A minibinder against the organomercurial lyase MerB

The binder covers a largely nonpolar surface of MerB from Staphylococcus aureus, made up of strands, the loops around them and a neighbouring helix. Two binder strands flank one target strand and pair with its backbone, while the binder's first helix lies across the adjoining surface. All structures and binding outcomes here are predictions, with no experiment behind them.

Target sequence: MCIRGRGWLFRPLLKMLAEGDPVPVEDIAAETGKPVEEVKQVLQTLPSVELDEQGRVVGYGLTLVPTPHRFEVDGKQLYAWCALDTLMFPALIGRTVHIASPCHGTGKSVRLTVEPDRVVSVEPSTAVVSIVTPDEMASVRSAFCN

Starting binder sequence: QPLPPPRRYVIIIKTDPAASAAMLRLLRRLEGYPRERINKLAEAPDDPDTVVYAFEGGRWRGRRVIGPGVVLVFEISEAELLRIIRRALSQ

Here is the predicted structure of the unmutated complex.
Amino acid sequence: MCIRGRGWLFRPLLKMLAEGDPVPVEDIAAETGKPVEEVKQVLQTLPSVELDEQGRVVGYGLTLVPTPHRFEVDGKQLYAWCALDTLMFPALIGRTVHIASPCHGTGKSVRLTVEPDRVVSVEPSTAVVSIVTPDEMASVRSAFCN
Amino acid sequence: QPLPPPRRYVIIIKTDPAASAAMLRLLRRLEGYPRERINKLAEAPDDPDTVVYAFEGGRWRGRRVIGPGVVLVFEISEAELLRIIRRALSQ
Repeated sequence: MCIRGRGWLFRPLLKMLAEGDPVPVEDIAAETGKPVEEVKQVLQTLPSVELDEQGRVVGYGLTLVPTPHRFEVDGKQLYAWCALDTLMFPALIGRTVHIASPCHGTGKSVRLTVEPDRVVSVEPSTAVVSIVTPDEMASVRSAFCN
Repeated sequence: QPLPPPRRYVIIIKTDPAASAAMLRLLRRLEGYPRERINKLAEAPDDPDTVVYAFEGGRWRGRRVIGPGVVLVFEISEAELLRIIRRALSQ
């Protein structure tokens, strides 16, 4: 759900959001070479796109609106909708990112530095990504970590 | 007796270039699956419901506790690992 979007729109929008400011529709149109009205229509079809009061994009996967998934690029504090996004977006924007996201079960912060093609550091060094989690285990605190 | 399928699949996050790239490549190929079922953990669970995967020595390896003091360790190709994960996510 978090990654669905038009290919001509998603990556440029992600790069513009990574600058840390709300993104006007006009800037999207200029960057993509599309008419403003076409950009507006496409944005209306995106599930969960976040807009401010002026109609500027503040979030789509990568967001200026705080979430538990912290995403810092070039000293600017951004956020991601999902933990997986924090691992995937550095490659899409071509930038090194510092990530802090809560551990499932314990709530402790898992901290990473991610380059486009590599996880440079992870703390704690025992950290894992749970790819398949049963629904009932998703709500159970993990005593296994403690 | 056949083992029940594991209920939780985890990947160890590593920082060596080959393991990092392998993990990120695998995660990219899961695009389109429900993200709420993907979580970060501080460390791998050690129970029979969990299979733990790591990329070590140029290959994927899995580990699973299958009884008191008994741990199954095995190699698996990236393609087979993806197939198993996709099947589990489809259920």

Each variant carries one or two replacements in the binder and is compared with the parent, the best design up to that point.

1. R37→K, in the loop before the binder's second strand, comes out far behind in the prediction. R37 only grazes target S130, I131 and V132, yet with lysine the model cannot place the binder reliably. The charge is unchanged, and such light contacts do not explain the loss.

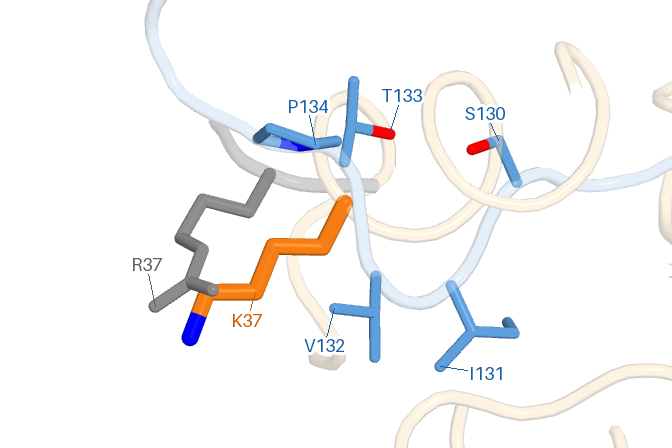
Binder R37→K, overlaid on the parent's pose near target S130 to P134, with the old side chain gray, the new one orange and target residues blue. Each close-up shows one of several predicted models, with close polar atoms joined by dashes; the text goes by what most predictions agree on, which may be fewer bonds.

2. I13→G, just past the first strand, makes predicted affinity fall sharply. I13 nestles among target L112, V119, V122, A127, V128 and V129, and its backbone hydrogen-bonds to that of A127. The variant has no dependable pose, probably because glycine leaves this nonpolar pocket empty and loosens the backbone.

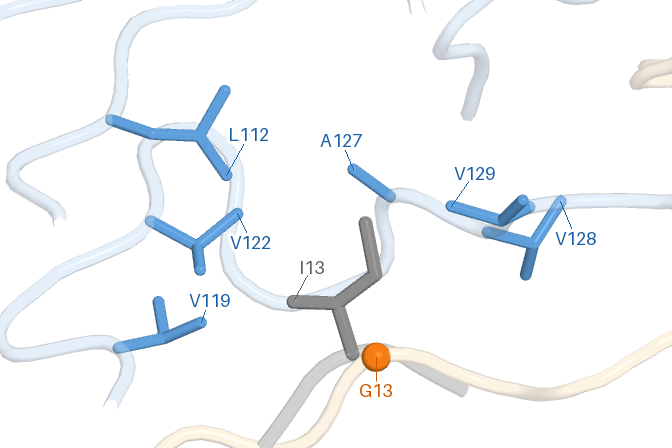
Binder I13→G among target L112, V119, V122 and A127 to V129.

3. L24→A in the first helix, with E31→L in the following loop, scores far below the parent. L24 rests on target D117, R118 and V119, whereas alanine makes no lasting contact. L31 gains packing on target M88 and L92, but the binder shifts and I13 loses target V129. Lost leucine packing is a plausible cause, though the two replacements cannot be separated.

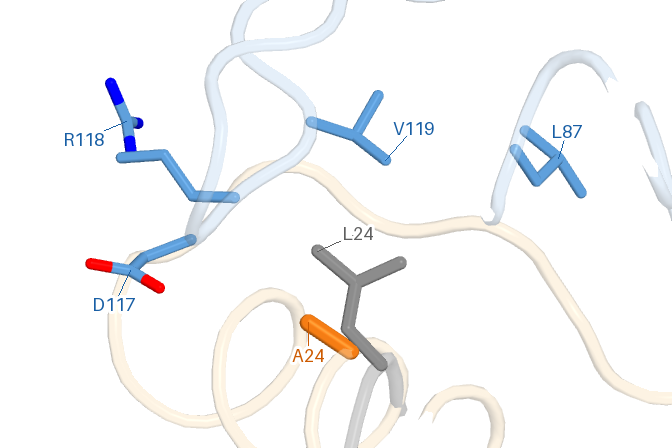
Binder L24→A beside target L87, D117, R118 and V119.

4. A21→G, in the first helix, is much less likely to bind, by the model. A21 only brushes target D117, but the variant finds no reliable placement. Glycine favors helices less than alanine does, so the cost may lie in the binder's own structure.

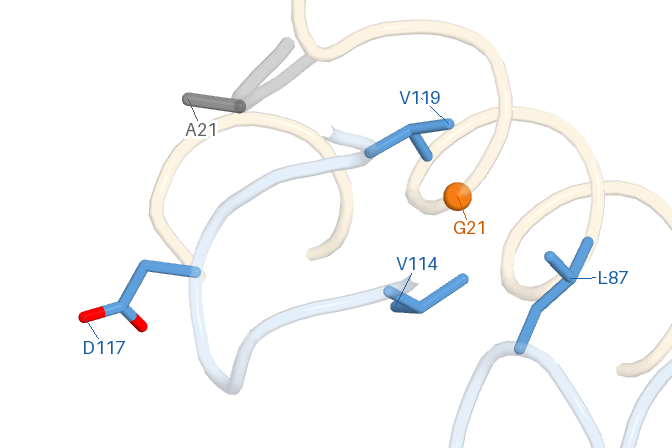
Binder A21→G, overlaid on the parent's pose near target L87, V114, D117 and V119.

5. With R8→W in the first strand, the modelled interface deteriorates badly. R8 lies lightly against target S130, V132 and T133, and tryptophan leaves the pose uncertain. A rigid ring may fit poorly beside the paired strands, where a flexible arginine can adapt.

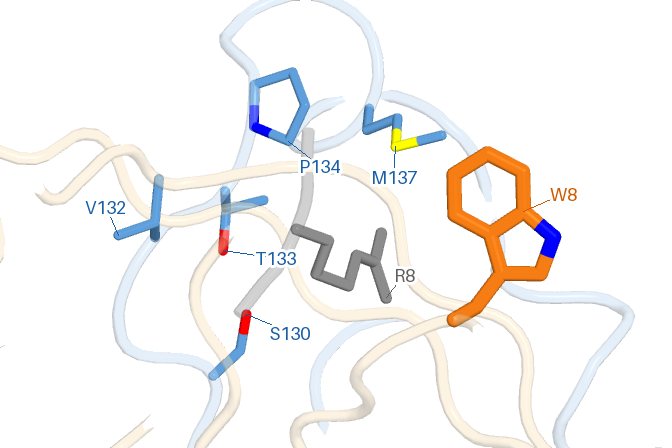
Binder R8→W, overlaid on the parent's pose near target S130, V132, T133 and M137.

6. N39→Q, in the second strand, falls far behind in the prediction. N39 leans on target H104 and pairs its backbone with target S130. Glutamine keeps the amide and adds only a methylene, yet no convincing pose emerges, which suggests a tight constraint on side-chain length.

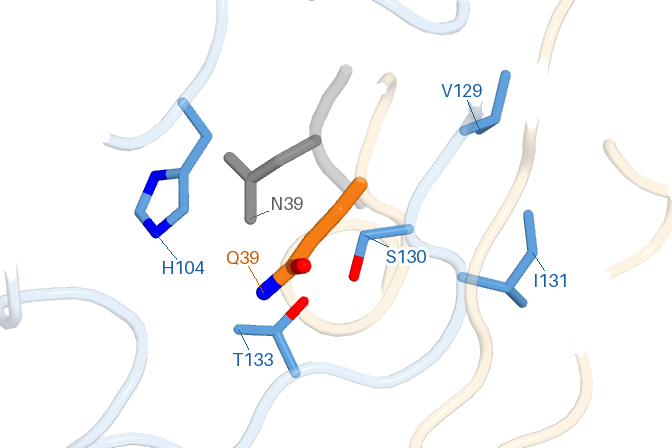
Binder N39→Q, overlaid on the parent's pose near target H104 and V129 to I131.

7. R28→S in the first helix, with A88→K in the second, comes out ahead in the prediction. R28 lies against target M88 and hydrogen-bonds to the backbone of target P116, while serine merely skims M88. Binder K88 reaches target T133 lightly, where alanine had no stable contact, and binder L27 gains target L87. The arginine's hydrogen bond appears dispensable, but neither replacement can take the credit alone. Both pass into the new parent.

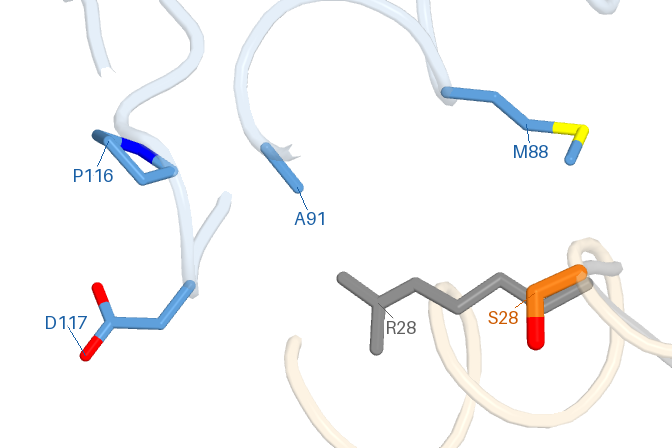
Binder R28→S beside target M88, A91, P116 and D117.

8. With V10→A in the first strand, predicted affinity rises. Valine touches target V128 and S130, and alanine keeps only V128. Elsewhere, binder A44 gains target V128 and binder K40 loses target V110. The smaller side chain may let the paired strands settle more comfortably. A10 is carried forward.

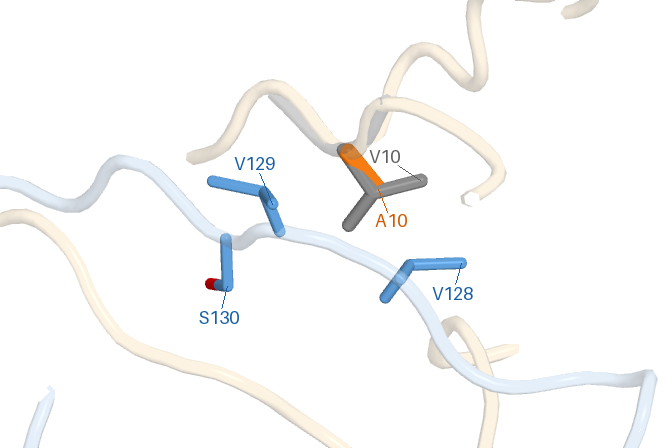
Binder V10→A against target V128, V129 and S130.

9. A10→Y in the first strand, with L27→V in the first helix, scores far below the parent. A10 sits on target V128 and L27 on target L84, M88 and V129, and the variant cannot be positioned with confidence. Tyrosine could crowd a site that seems to prefer a small residue, while valine shortens the helix's reach. Either could be responsible.

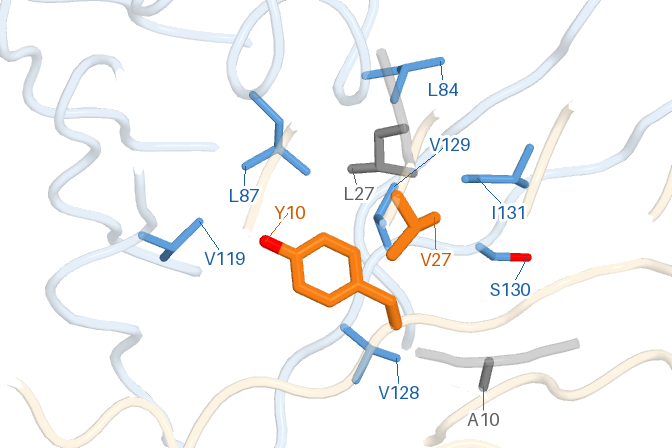
Binder L27→V and A10→Y near target L84, L87, V119 and V128 to I131.

10. G32→R in the loop after the first helix, with I38→H in the second strand, lowers predicted affinity steeply. G32 only grazes target C2, whereas R32 meets target F10 and forms a salt bridge with target D85, which binder R35 loses. I38 rests on target L84 and I131. In the shifted pose, H38 instead touches target M137 and pairs with the backbone of V132, while binder I13 and L27 both lose target V129. The new contacts seem a poor exchange for that nonpolar packing, whichever replacement drives the shift.

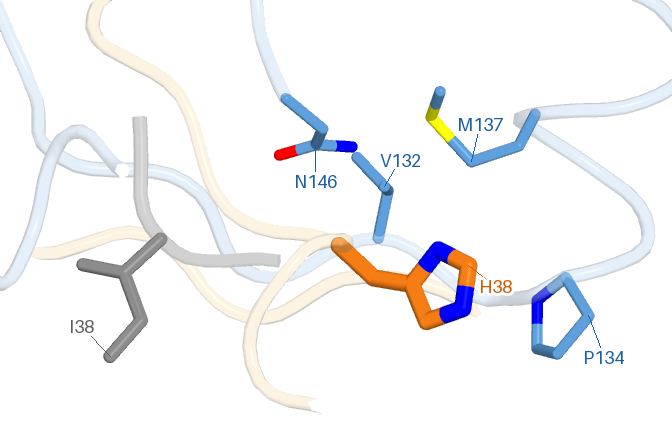
Binder I38→H near target V132, P134, M137 and N146, with the old binder overlaid on the new pose.

11. I11→F in the first strand, with E31→A in the loop, is less likely to bind, by the model. F11 keeps the backbone bond to target V129 and adds packing on target I131. Alanine gives up the salt bridge that E31 makes with target R4 in this parent, and the one between binder R35 and target D85 also disappears. The lost charge pairs may outweigh the added packing, but the phenylalanine is not tested alone.

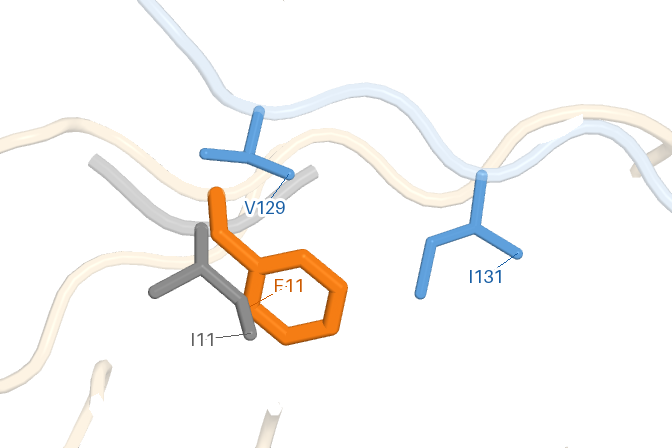
Binder I11→F beside target V129 and I131.

12. With L89→N in the second helix, the modelled interface becomes much worse. Leucine covers target I131, while asparagine only brushes target P134. The binder shifts, N39 loses its backbone pairing with target S130, and binder L27 leaves target M88. A nonpolar cover over I131 probably helps hold the whole arrangement in place.

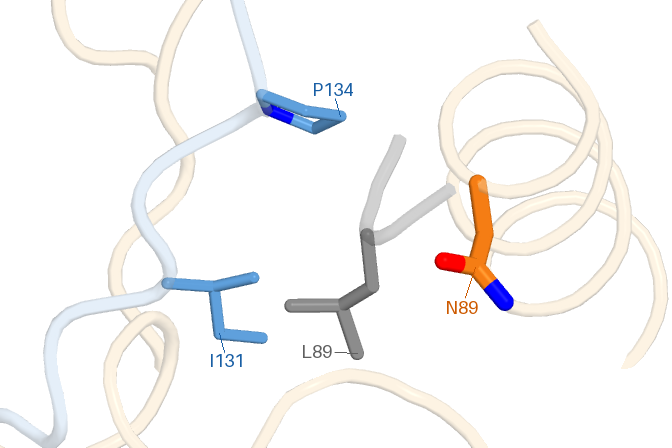
Binder L89→N near target I131 and P134.

13. I13→N after the first strand, with L27→Y in the first helix, comes out far behind in the prediction. No trustworthy pose remains. Asparagine brings a polar amide to the pocket around target L112, V119 and V122, and tyrosine adds bulk where leucine meets target L84, M88 and V129. Given the glycine result, losing I13 could be enough, so this says little about tyrosine.

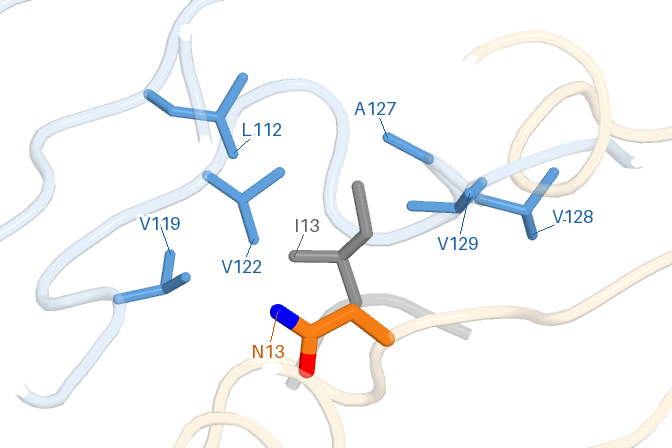
Binder I13→N, overlaid on the parent's pose among target L112, V119, V122 and A127 to V129.

14. L41→V, in the second strand, scores about level with the parent. Both residues pair with the backbone of target V128 and touch target S130, and valine trades packing on V128 for target C103. Either aliphatic side chain seems adequate while the backbone bond holds. The parent keeps L41.

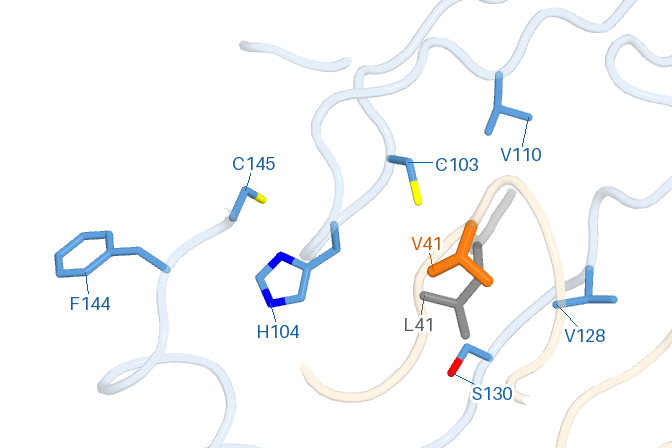
Binder L41→V near target C103, H104, V128, S130 and F144.

15. Y9→R in the first strand, with E36→A in the loop before the second, makes predicted affinity drop heavily. Y9 pairs with target I131 through its backbone, and E36 has no persistent target contact. The variant's pose is unresolved. Arginine could in principle make the same backbone bond, so the contacts do not explain the result.

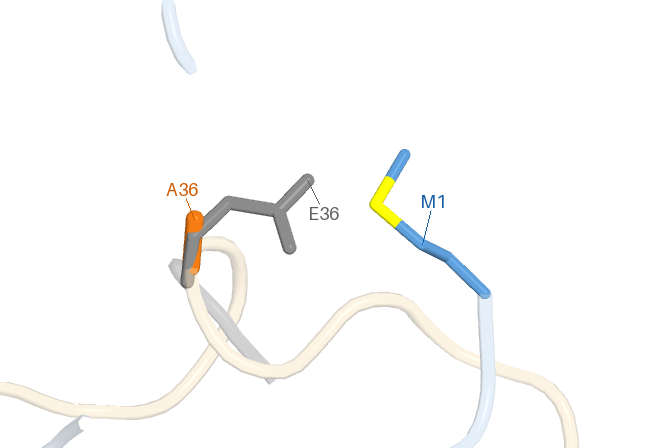
Binder E36→A near target M1.

16. A21→V, in the first helix, scores far below the parent. Valine presses on target D117, which alanine only skims, but the pose shifts. Binder R37 loses target V132 and P134, and binder K40 loses its hydrogen bond to target S101. With glycine also faring badly, the position seems to need a residue that is both small and helix-favoring.

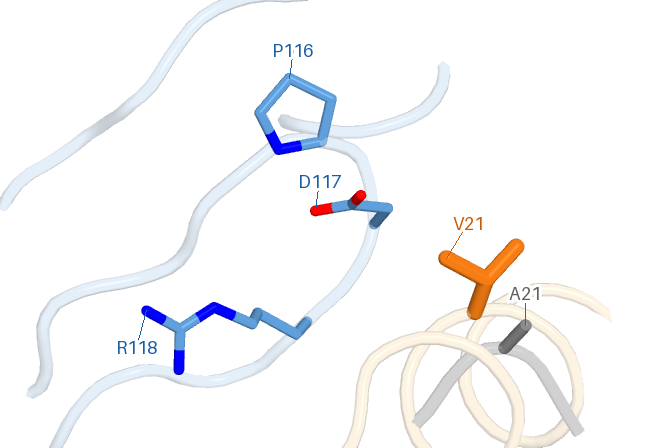
Binder A21→V near target P116, D117 and R118, with the old binder overlaid on the new pose.

17. S20→I in the first helix, with A42→W just past the second strand, is far less likely to bind, by the model. S20 touches target R118 and hydrogen-bonds to the backbone of V119. A42 fits against target C103 and P124, with backbone bonds to T126 and A127. The variant has no credible pose. Isoleucine removes the hydroxyl and tryptophan may be too large, but their effects are not separated.

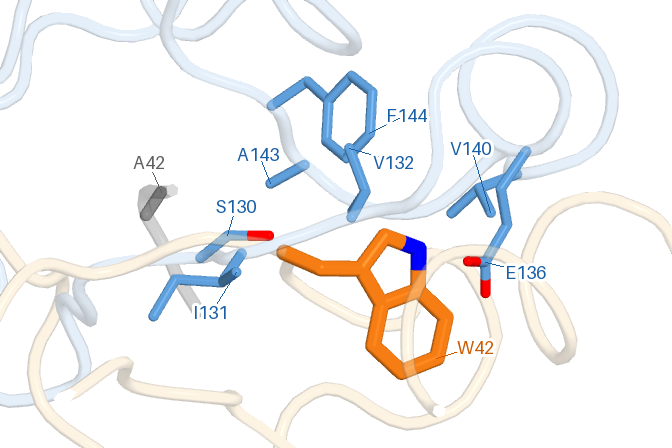
Binder A42→W, overlaid on the parent's pose, with target S130 to V132, V140, A143 and F144 drawn.

18. With K40→L in the second strand, the modelled interface improves. Lysine lies against target A83 and hydrogen-bonds to target T86 and S101, while leucine retains only the A83 contact. Those bonds may not repay the cost of burying a charge, a cost that leucine avoids. L40 joins the parent.

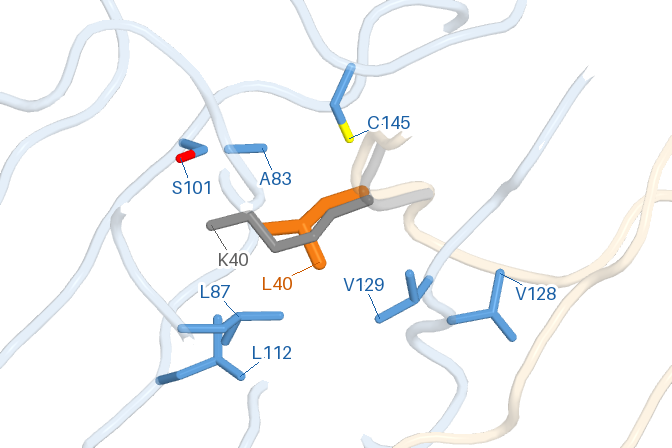
Binder K40→L near target A83, L87, S101, L112, V128 and V129.

19. I13→Q, just past the first strand, comes out far behind in the prediction. The model again cannot settle on a pose. Glutamine offers bulk that glycine lacks, but its polar end presumably suits the pocket around target L112, V119, V122 and V129 poorly. All the variants at this position point to a need for nonpolar filling.

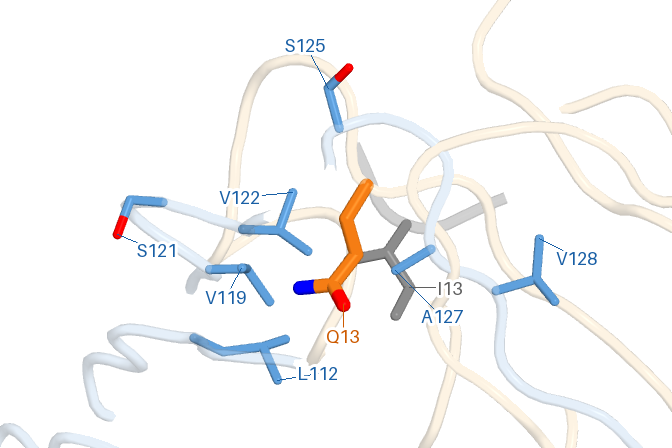
Binder I13→Q, overlaid on the parent's pose near target L112, V119, V122, A127 and V128.

The best design overall is variant 18, which carries V10→A, R28→S, K40→L and A88→K. It scores far above the starting binder, and its interface is predicted with confidence.

Final binder sequence: QPLPPPRRYAIIIKTDPAASAAMLRLLSRLEGYPRERINLLAEAPDDPDTVVYAFEGGRWRGRRVIGPGVVLVFEISEAELLRIIRRKLSQ

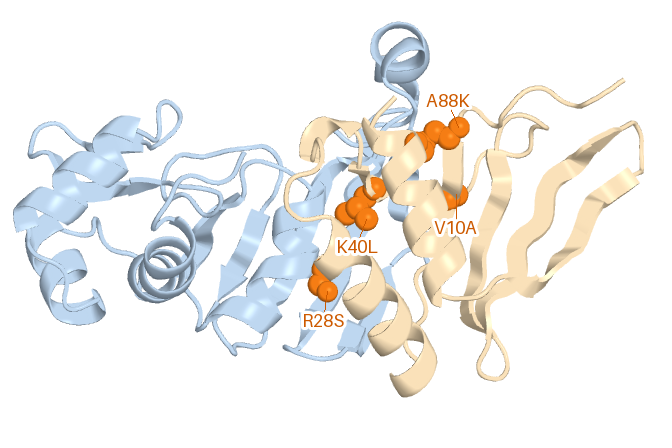
The final complex, with the target pale blue, the binder pale orange and the side chains that differ from the start as orange spheres.

The predictions favor a binder that pairs with target A127 to T133 from both sides, through the backbones of binder residues 7, 9, 11 and 13 on one side and 37, 39, 41 and 42 on the other. They favor aliphatic side chains around that pairing: I13 in the pocket lined by target L112, V119 and V122, L89 over target I131, and L40 against target A83. Binder position 41 accepts leucine or valine, and alanine is preferred at 10 and 21.

Binder L24, L27 and I38 supply further packing, S20 hydrogen-bonds to target V119, A42 fits against target C103, and R35 forms a salt bridge with target D85. These look worth keeping, although the evidence comes only from contacts and paired replacements.

The model disfavors glycine or a polar residue at binder position 13, asparagine at 89 and tryptophan at 8, and even the conservative R37→K and N39→Q cost heavily. Extra contacts that come with a shifted pose are no sign of progress here. Predicted affinity rises when the strand pairing stays in place and the side chains around it fit, even at the price of a few hydrogen bonds.